The surface this binder covers on the sporulation response regulator Spo0F (stage 0 sporulation protein F, from Bacillaceae) is a largely hydrophobic patch, formed by two helices and a loop and edged with charged side chains.

Target sequence: MAKEVLIVDDQPGIRLLLEEVVKGEGYAVACAETGREALDYIEANDPSLLVVDYNLPVMNGGELLHHLNETGYDKPAILMTGLSVESLGEEKNFHFVKKVVSKPFNIMDIRELITKIMQ

Starting minibinder, 69 residues: SPLTDEEFRDLQKVVRKFLERLLALGPDPDLRAMLDRLQAGQISREEMAELFGGRFQEIIARFFAKLAQ

All structures and outcomes here are computed predictions about the interface, not measurements.

Would you expect phenylalanine in place of Leu22, which grazes target Leu16 from the binder's first helix, to destabilise the complex? Yes, it is likely destabilised severely. The ring meets target Gly13, and binder Arg21 stops resting against target Glu20, suggesting that the rigid bulk disturbs its neighbour. The start remains the running best.

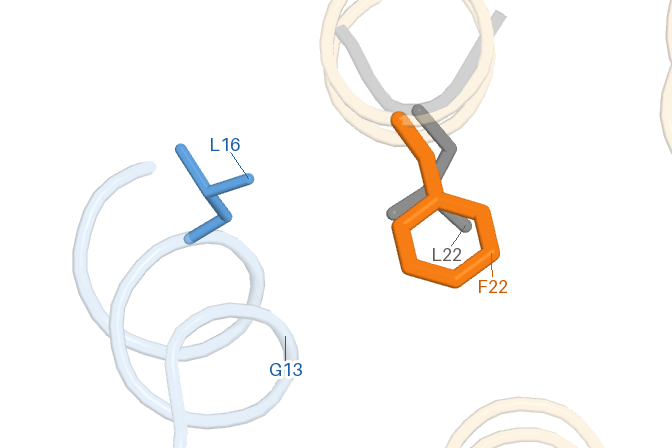
Phenylalanine (orange) in place of Leu22 (gray), with target Gly13 and Leu16 in blue. Only one of the repeated predictions is pictured each time, with dashes for its possible hydrogen bonds; the text goes by what most predictions agree on, which may be fewer bonds.

Does phenylalanine in place of Asp10, a first-helix residue salt-bridged to target Arg111, make a stronger binder than the running best? Yes, it is predicted to be stronger, and the replacement is kept. The ring spreads over target Val21, Gly24, Glu25, Met108 and Arg111, while binder Glu6 takes over the salt bridge. Covering more surface with Arg111 still paired may explain the gain in this setting.

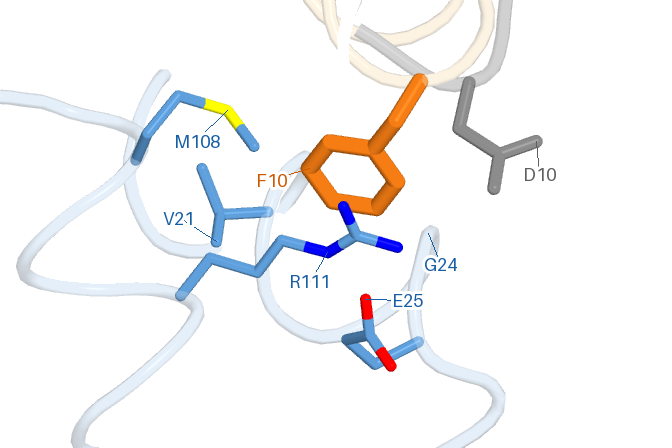
Phenylalanine in place of Asp10, with target Val21, Gly24, Glu25, Met108 and Arg111.

Does isoleucine in place of Phe18, which lies against target Leu16 and Leu17 from the first helix, raise, lower or preserve binding? Predicted binding is preserved. Isoleucine holds both leucines and reaches target Glu20, so a ring seems unnecessary here. The running best is unchanged.

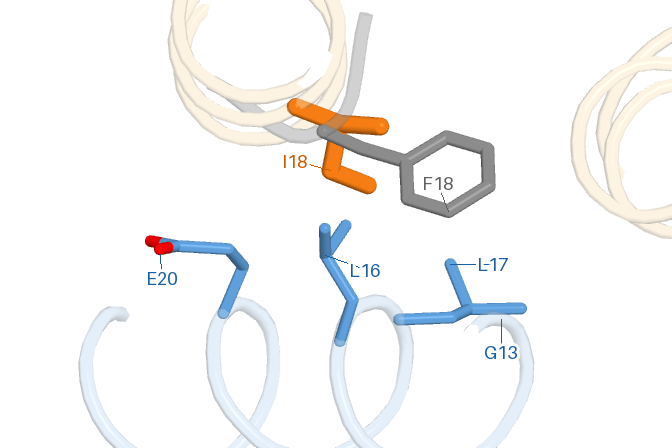
Isoleucine in place of Phe18, with target Leu16, Leu17 and Glu20.

Would histidine in place of Lys17, a first-helix contact for target Glu20, destabilise the complex? No, stability likely stays the same. Histidine keeps the contact and adds a hydrogen bond to Glu20, perhaps only making up for the lost positive charge. Lysine stays.

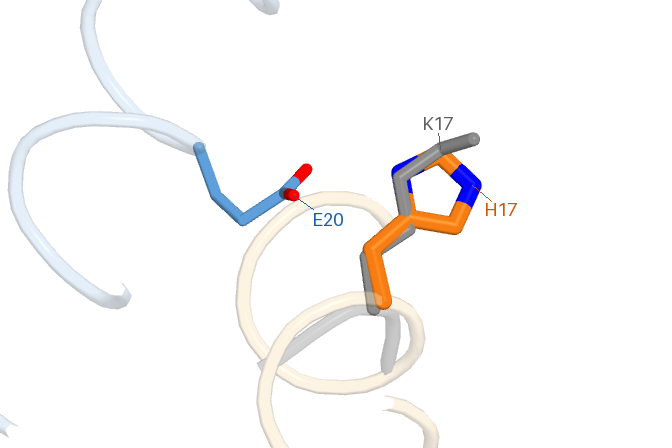
Histidine in place of Lys17, with target Glu20.

Is binding stronger with tyrosine in place of Arg21, a first-helix residue that leans on target Leu16 and forms salt bridges with Glu19 and Glu20, close to Lys23? No, it is predicted to be far weaker, and arginine stays. Tyrosine touches target Pro12, Gly13 and Leu16 and hydrogen-bonds to the Gly13 backbone, while the binder shifts position. These contacts apparently cannot replace pairing with the two glutamates.

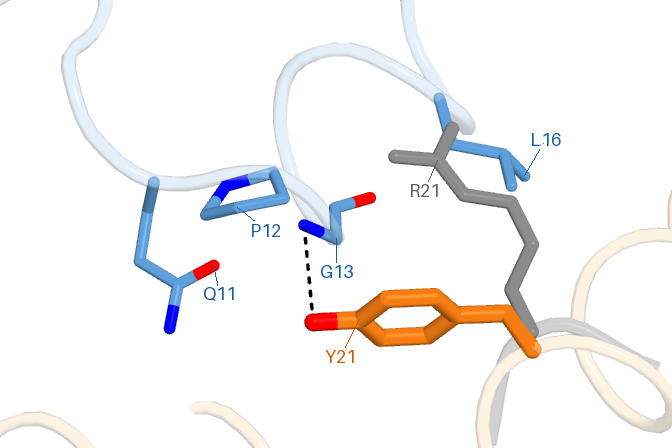
Tyrosine in place of Arg21, with the old binder overlaid on the new pose beside target Pro12, Gly13 and Leu16.

What happens to binding with isoleucine in place of Phe56, which meets target Ile14, Leu17, Phe105 and Ile107 from the fourth helix? Modelled binding holds steady. Isoleucine only brushes Leu17 and Ile107, but binder Ile60 gains contact with target Leu17, possibly compensating. Phenylalanine is retained.

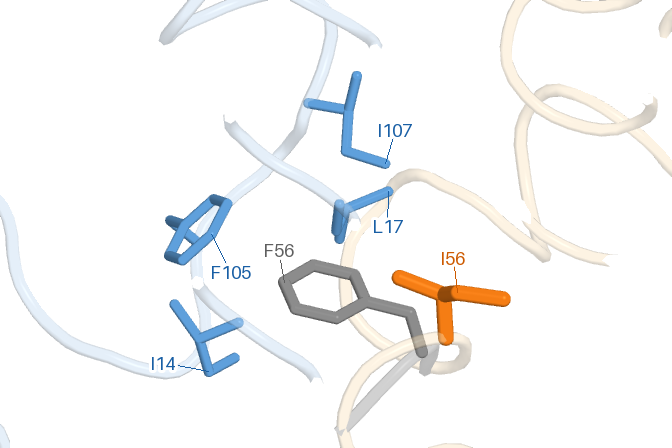
Isoleucine in place of Phe56, with target Ile14, Leu17, Phe105 and Ile107.

Would you expect glutamate in place of Leu3, a loop residue that skims target Met108, to destabilise the complex? No, stability is likely unchanged. Glutamate finds no lasting partner, and there was probably little to lose. The replacement is set aside.

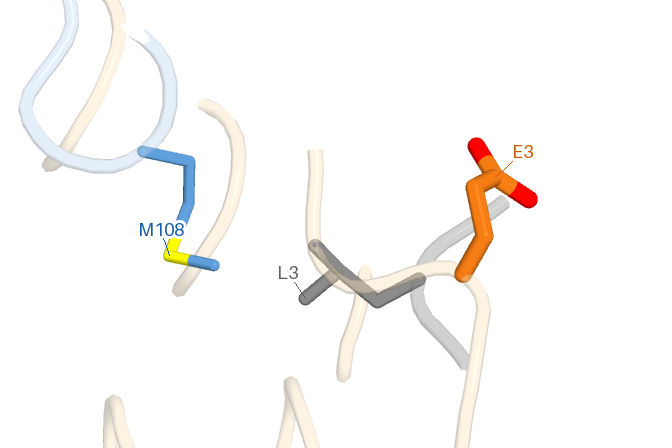
Glutamate in place of Leu3, with target Met108.

Does aspartate in place of Glu6, the first-helix partner of target Arg111, give a stronger binder than the running best? No, the two are predicted to be equivalent. The shorter acid still forms the salt bridge, so either length seems to serve. Glutamate stays.

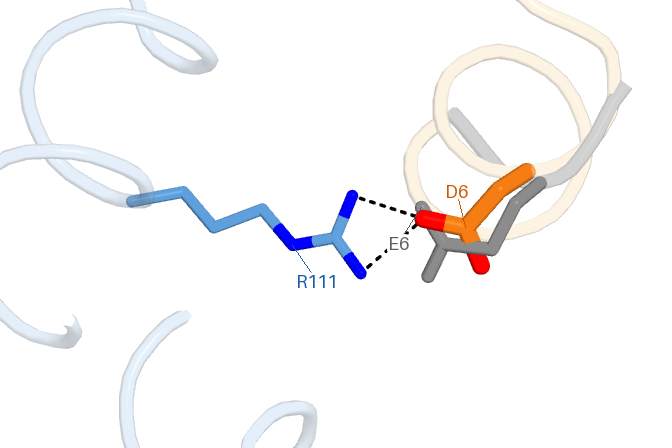
Aspartate in place of Glu6, with target Arg111.

Does valine in place of Phe18, the ring against target Leu16 and Leu17, raise, lower or preserve binding? It raises predicted binding, giving a new running best. Valine touches both leucines and target Glu20, while binder Gln57 and Ile60 gain contact with target Leu17. A smaller side chain may let the helices settle better, though the contacts hardly explain why valine helps when isoleucine does not.

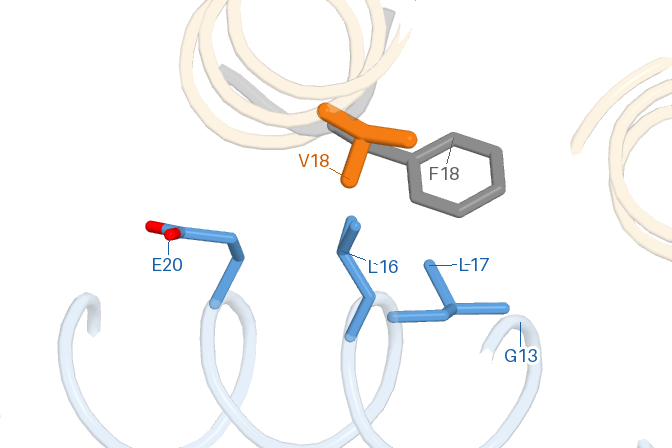
Valine in place of Phe18, with target Leu16, Leu17 and Glu20.

Would methionine in place of Leu22, still only grazing target Leu16, destabilise the complex? No, stability likely stays the same. Methionine makes the same glancing contact, and its flexible chain presumably fits where phenylalanine's ring is awkward. Leucine stays.

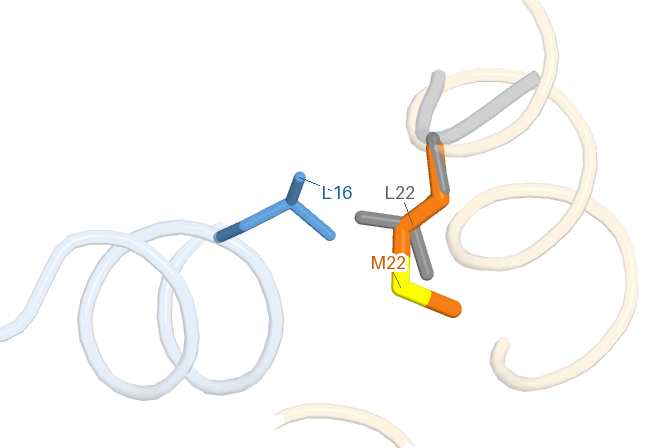
Methionine in place of Leu22, with target Leu16.

Is binding stronger with tryptophan in place of Ile60, which covers target Gly13 and Leu17 from the fourth helix? No, it is predicted to be weaker, so isoleucine remains. Tryptophan finds no consistent hold on the target, and binder Phe64 loses target Pro12. The double ring is probably too large for this spot.

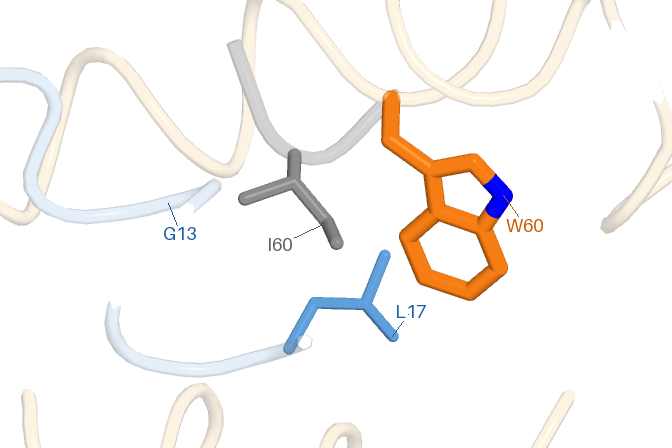
Tryptophan in place of Ile60, with target Gly13 and Leu17.

How does binding respond to alanine in place of Phe52, a third-helix residue that touches target Asn106, Ile107 and Met108 and shares a backbone hydrogen bond with Ile107? Computed binding rises, and this becomes the running best. Alanine keeps both the bond and the contact with Ile107, and binder Phe10 regains target Met108, a contact lost in the valine round. Removing the ring may relieve crowding.

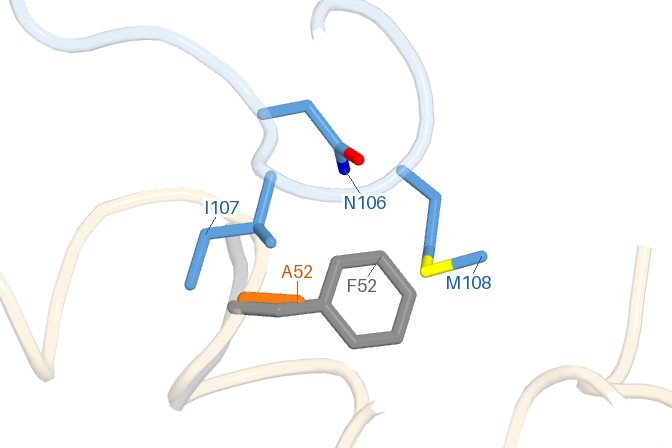
Alanine in place of Phe52, with target Asn106, Ile107 and Met108.

Would leucine in place of Ala52, now resting against target Ile107, destabilise the complex? No, stability is likely unchanged. The side chain meets target Met108 instead, binder Leu11 loses that residue, and the backbone bond persists. This looks like an even trade, and alanine stays.

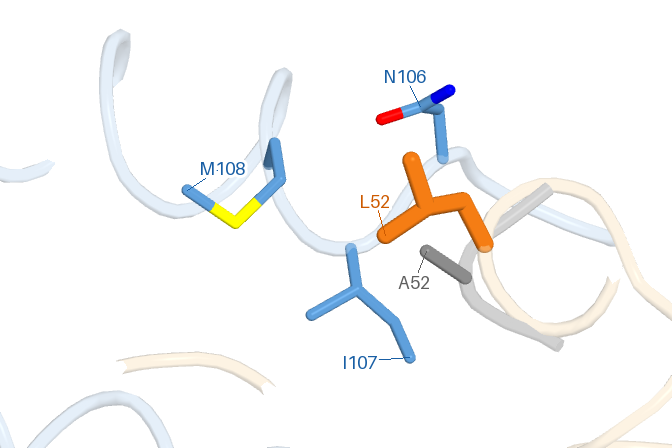
Leucine in place of Ala52, with target Asn106, Ile107 and Met108.

Does lysine in place of Glu7, a first-helix contact for target Met108, make a stronger binder? No, an equivalent one is predicted. Lysine keeps that contact and adds a salt bridge to target Glu112, which may earn little if water competes for both charges. It is not carried forward.

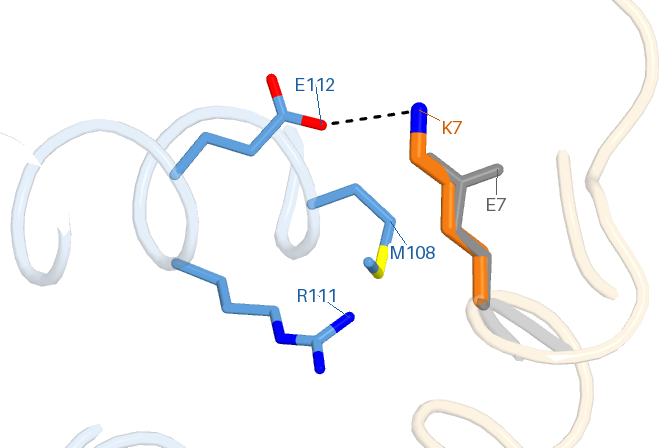
Lysine in place of Glu7, with target Met108, Arg111 and Glu112.

Does asparagine in place of Phe10, which spans target Val21, Gly24, Glu25, Met108 and Arg111, raise, lower or preserve binding? Predicted binding is preserved. Asparagine touches Arg111 and hydrogen-bonds to Glu25, so a polar contact may substitute for the ring's coverage. Phenylalanine stays.

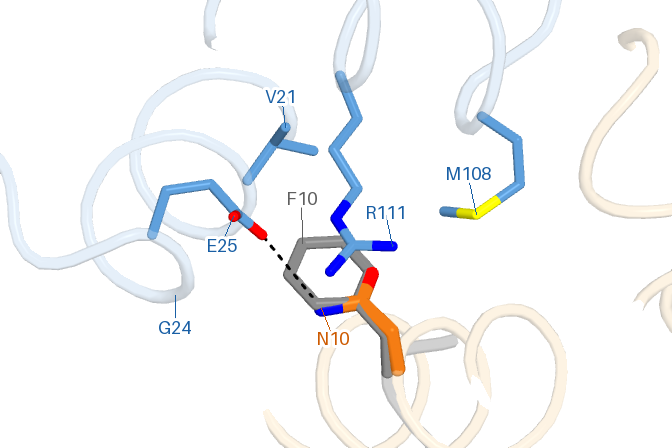
Asparagine in place of Phe10, with target Val21, Gly24, Glu25, Met108 and Arg111.

Would aspartate in place of Glu6, still paired with target Arg111, destabilise the complex now that the binder carries Val18 and Ala52? No, stability likely stays the same. The salt bridge again survives the shortening, and the running best is unchanged.

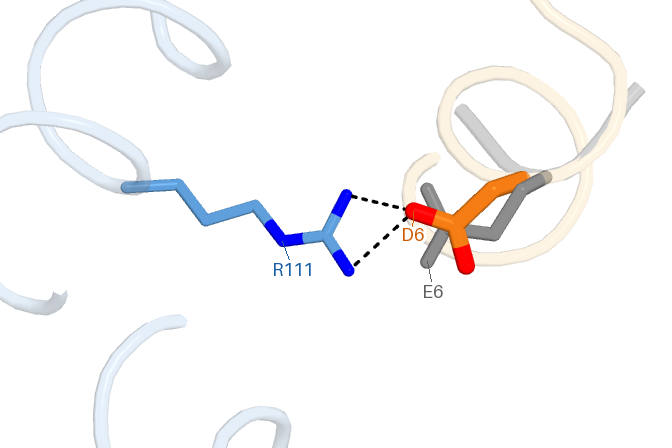
Aspartate in place of Glu6, with target Arg111.

Is binding stronger with threonine in place of Gly54, a loop residue just within reach of target Pro104 and Phe105? No, it is modelled as equivalent. Threonine settles against Pro104, but binder Ala52 loses its packing against target Ile107, perhaps cancelling any benefit. Glycine stays.

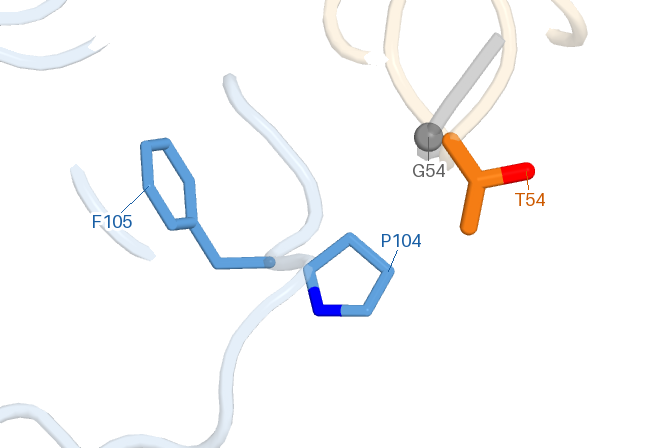
Threonine in place of Gly54, with target Pro104 and Phe105.

What happens to binding with aspartate in place of Phe10, exchanging the ring that stretches from target Val21 to Arg111 for the starting residue? Predicted binding is preserved, and phenylalanine stays. Aspartate takes the Arg111 salt bridge back from binder Glu6. The ring's earlier advantage may depend on the rest of the binder, though the contacts do not show why it fades.

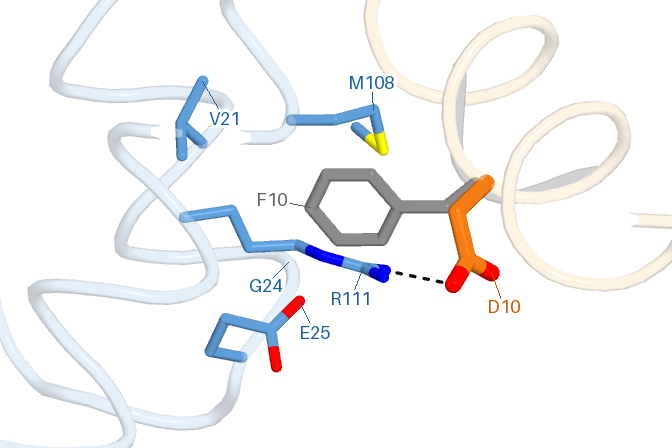
Aspartate in place of Phe10, with target Val21, Gly24, Glu25, Met108 and Arg111.

Which design comes out best overall? It has phenylalanine in place of Asp10, valine in place of Phe18 and alanine in place of Phe52. It is predicted to bind far better than the start, with a confidently modelled interface.

Its sequence: SPLTDEEFRFLQKVVRKVLERLLALGPDPDLRAMLDRLQAGQISREEMAELAGGRFQEIIARFFAKLAQ

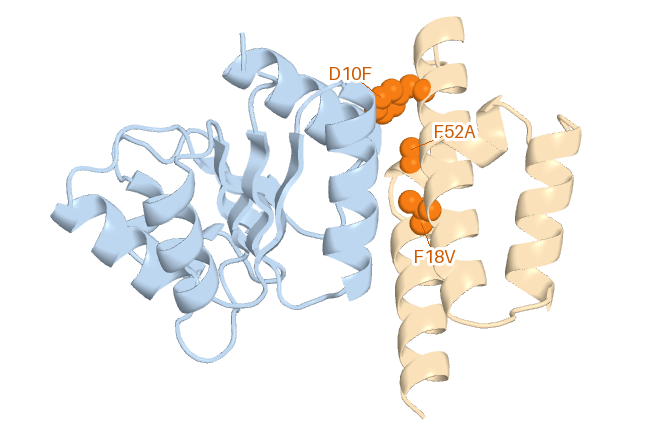
The final complex, with the target pale blue, the binder pale orange and the side chains that differ from the start as orange spheres.

So what does this target want from a binder? The predictions favor modest hydrophobic side chains over target Gly13, Leu16 and Leu17, supplied by binder Val18 and Ile60, and a positive charge at binder position 21, where arginine pairs with target Glu19 and Glu20. Across the patch, binder Ala52 and Gln57 hydrogen-bond to the backbone of target Ile107 and Phe105 respectively, with alanine or leucine preferred to phenylalanine at position 52. Target Arg111 finds an acidic partner at binder position 6 or 10, and in the best design position 10 accepts phenylalanine, asparagine or aspartate about equally.

Above all, the predictions favor avoiding bulky aromatic rings at binder positions 21, 22 and 60, and trimming those at 18 and 52. An added hydrogen bond at binder position 17 or salt bridge at position 7 brings no clear predicted gain.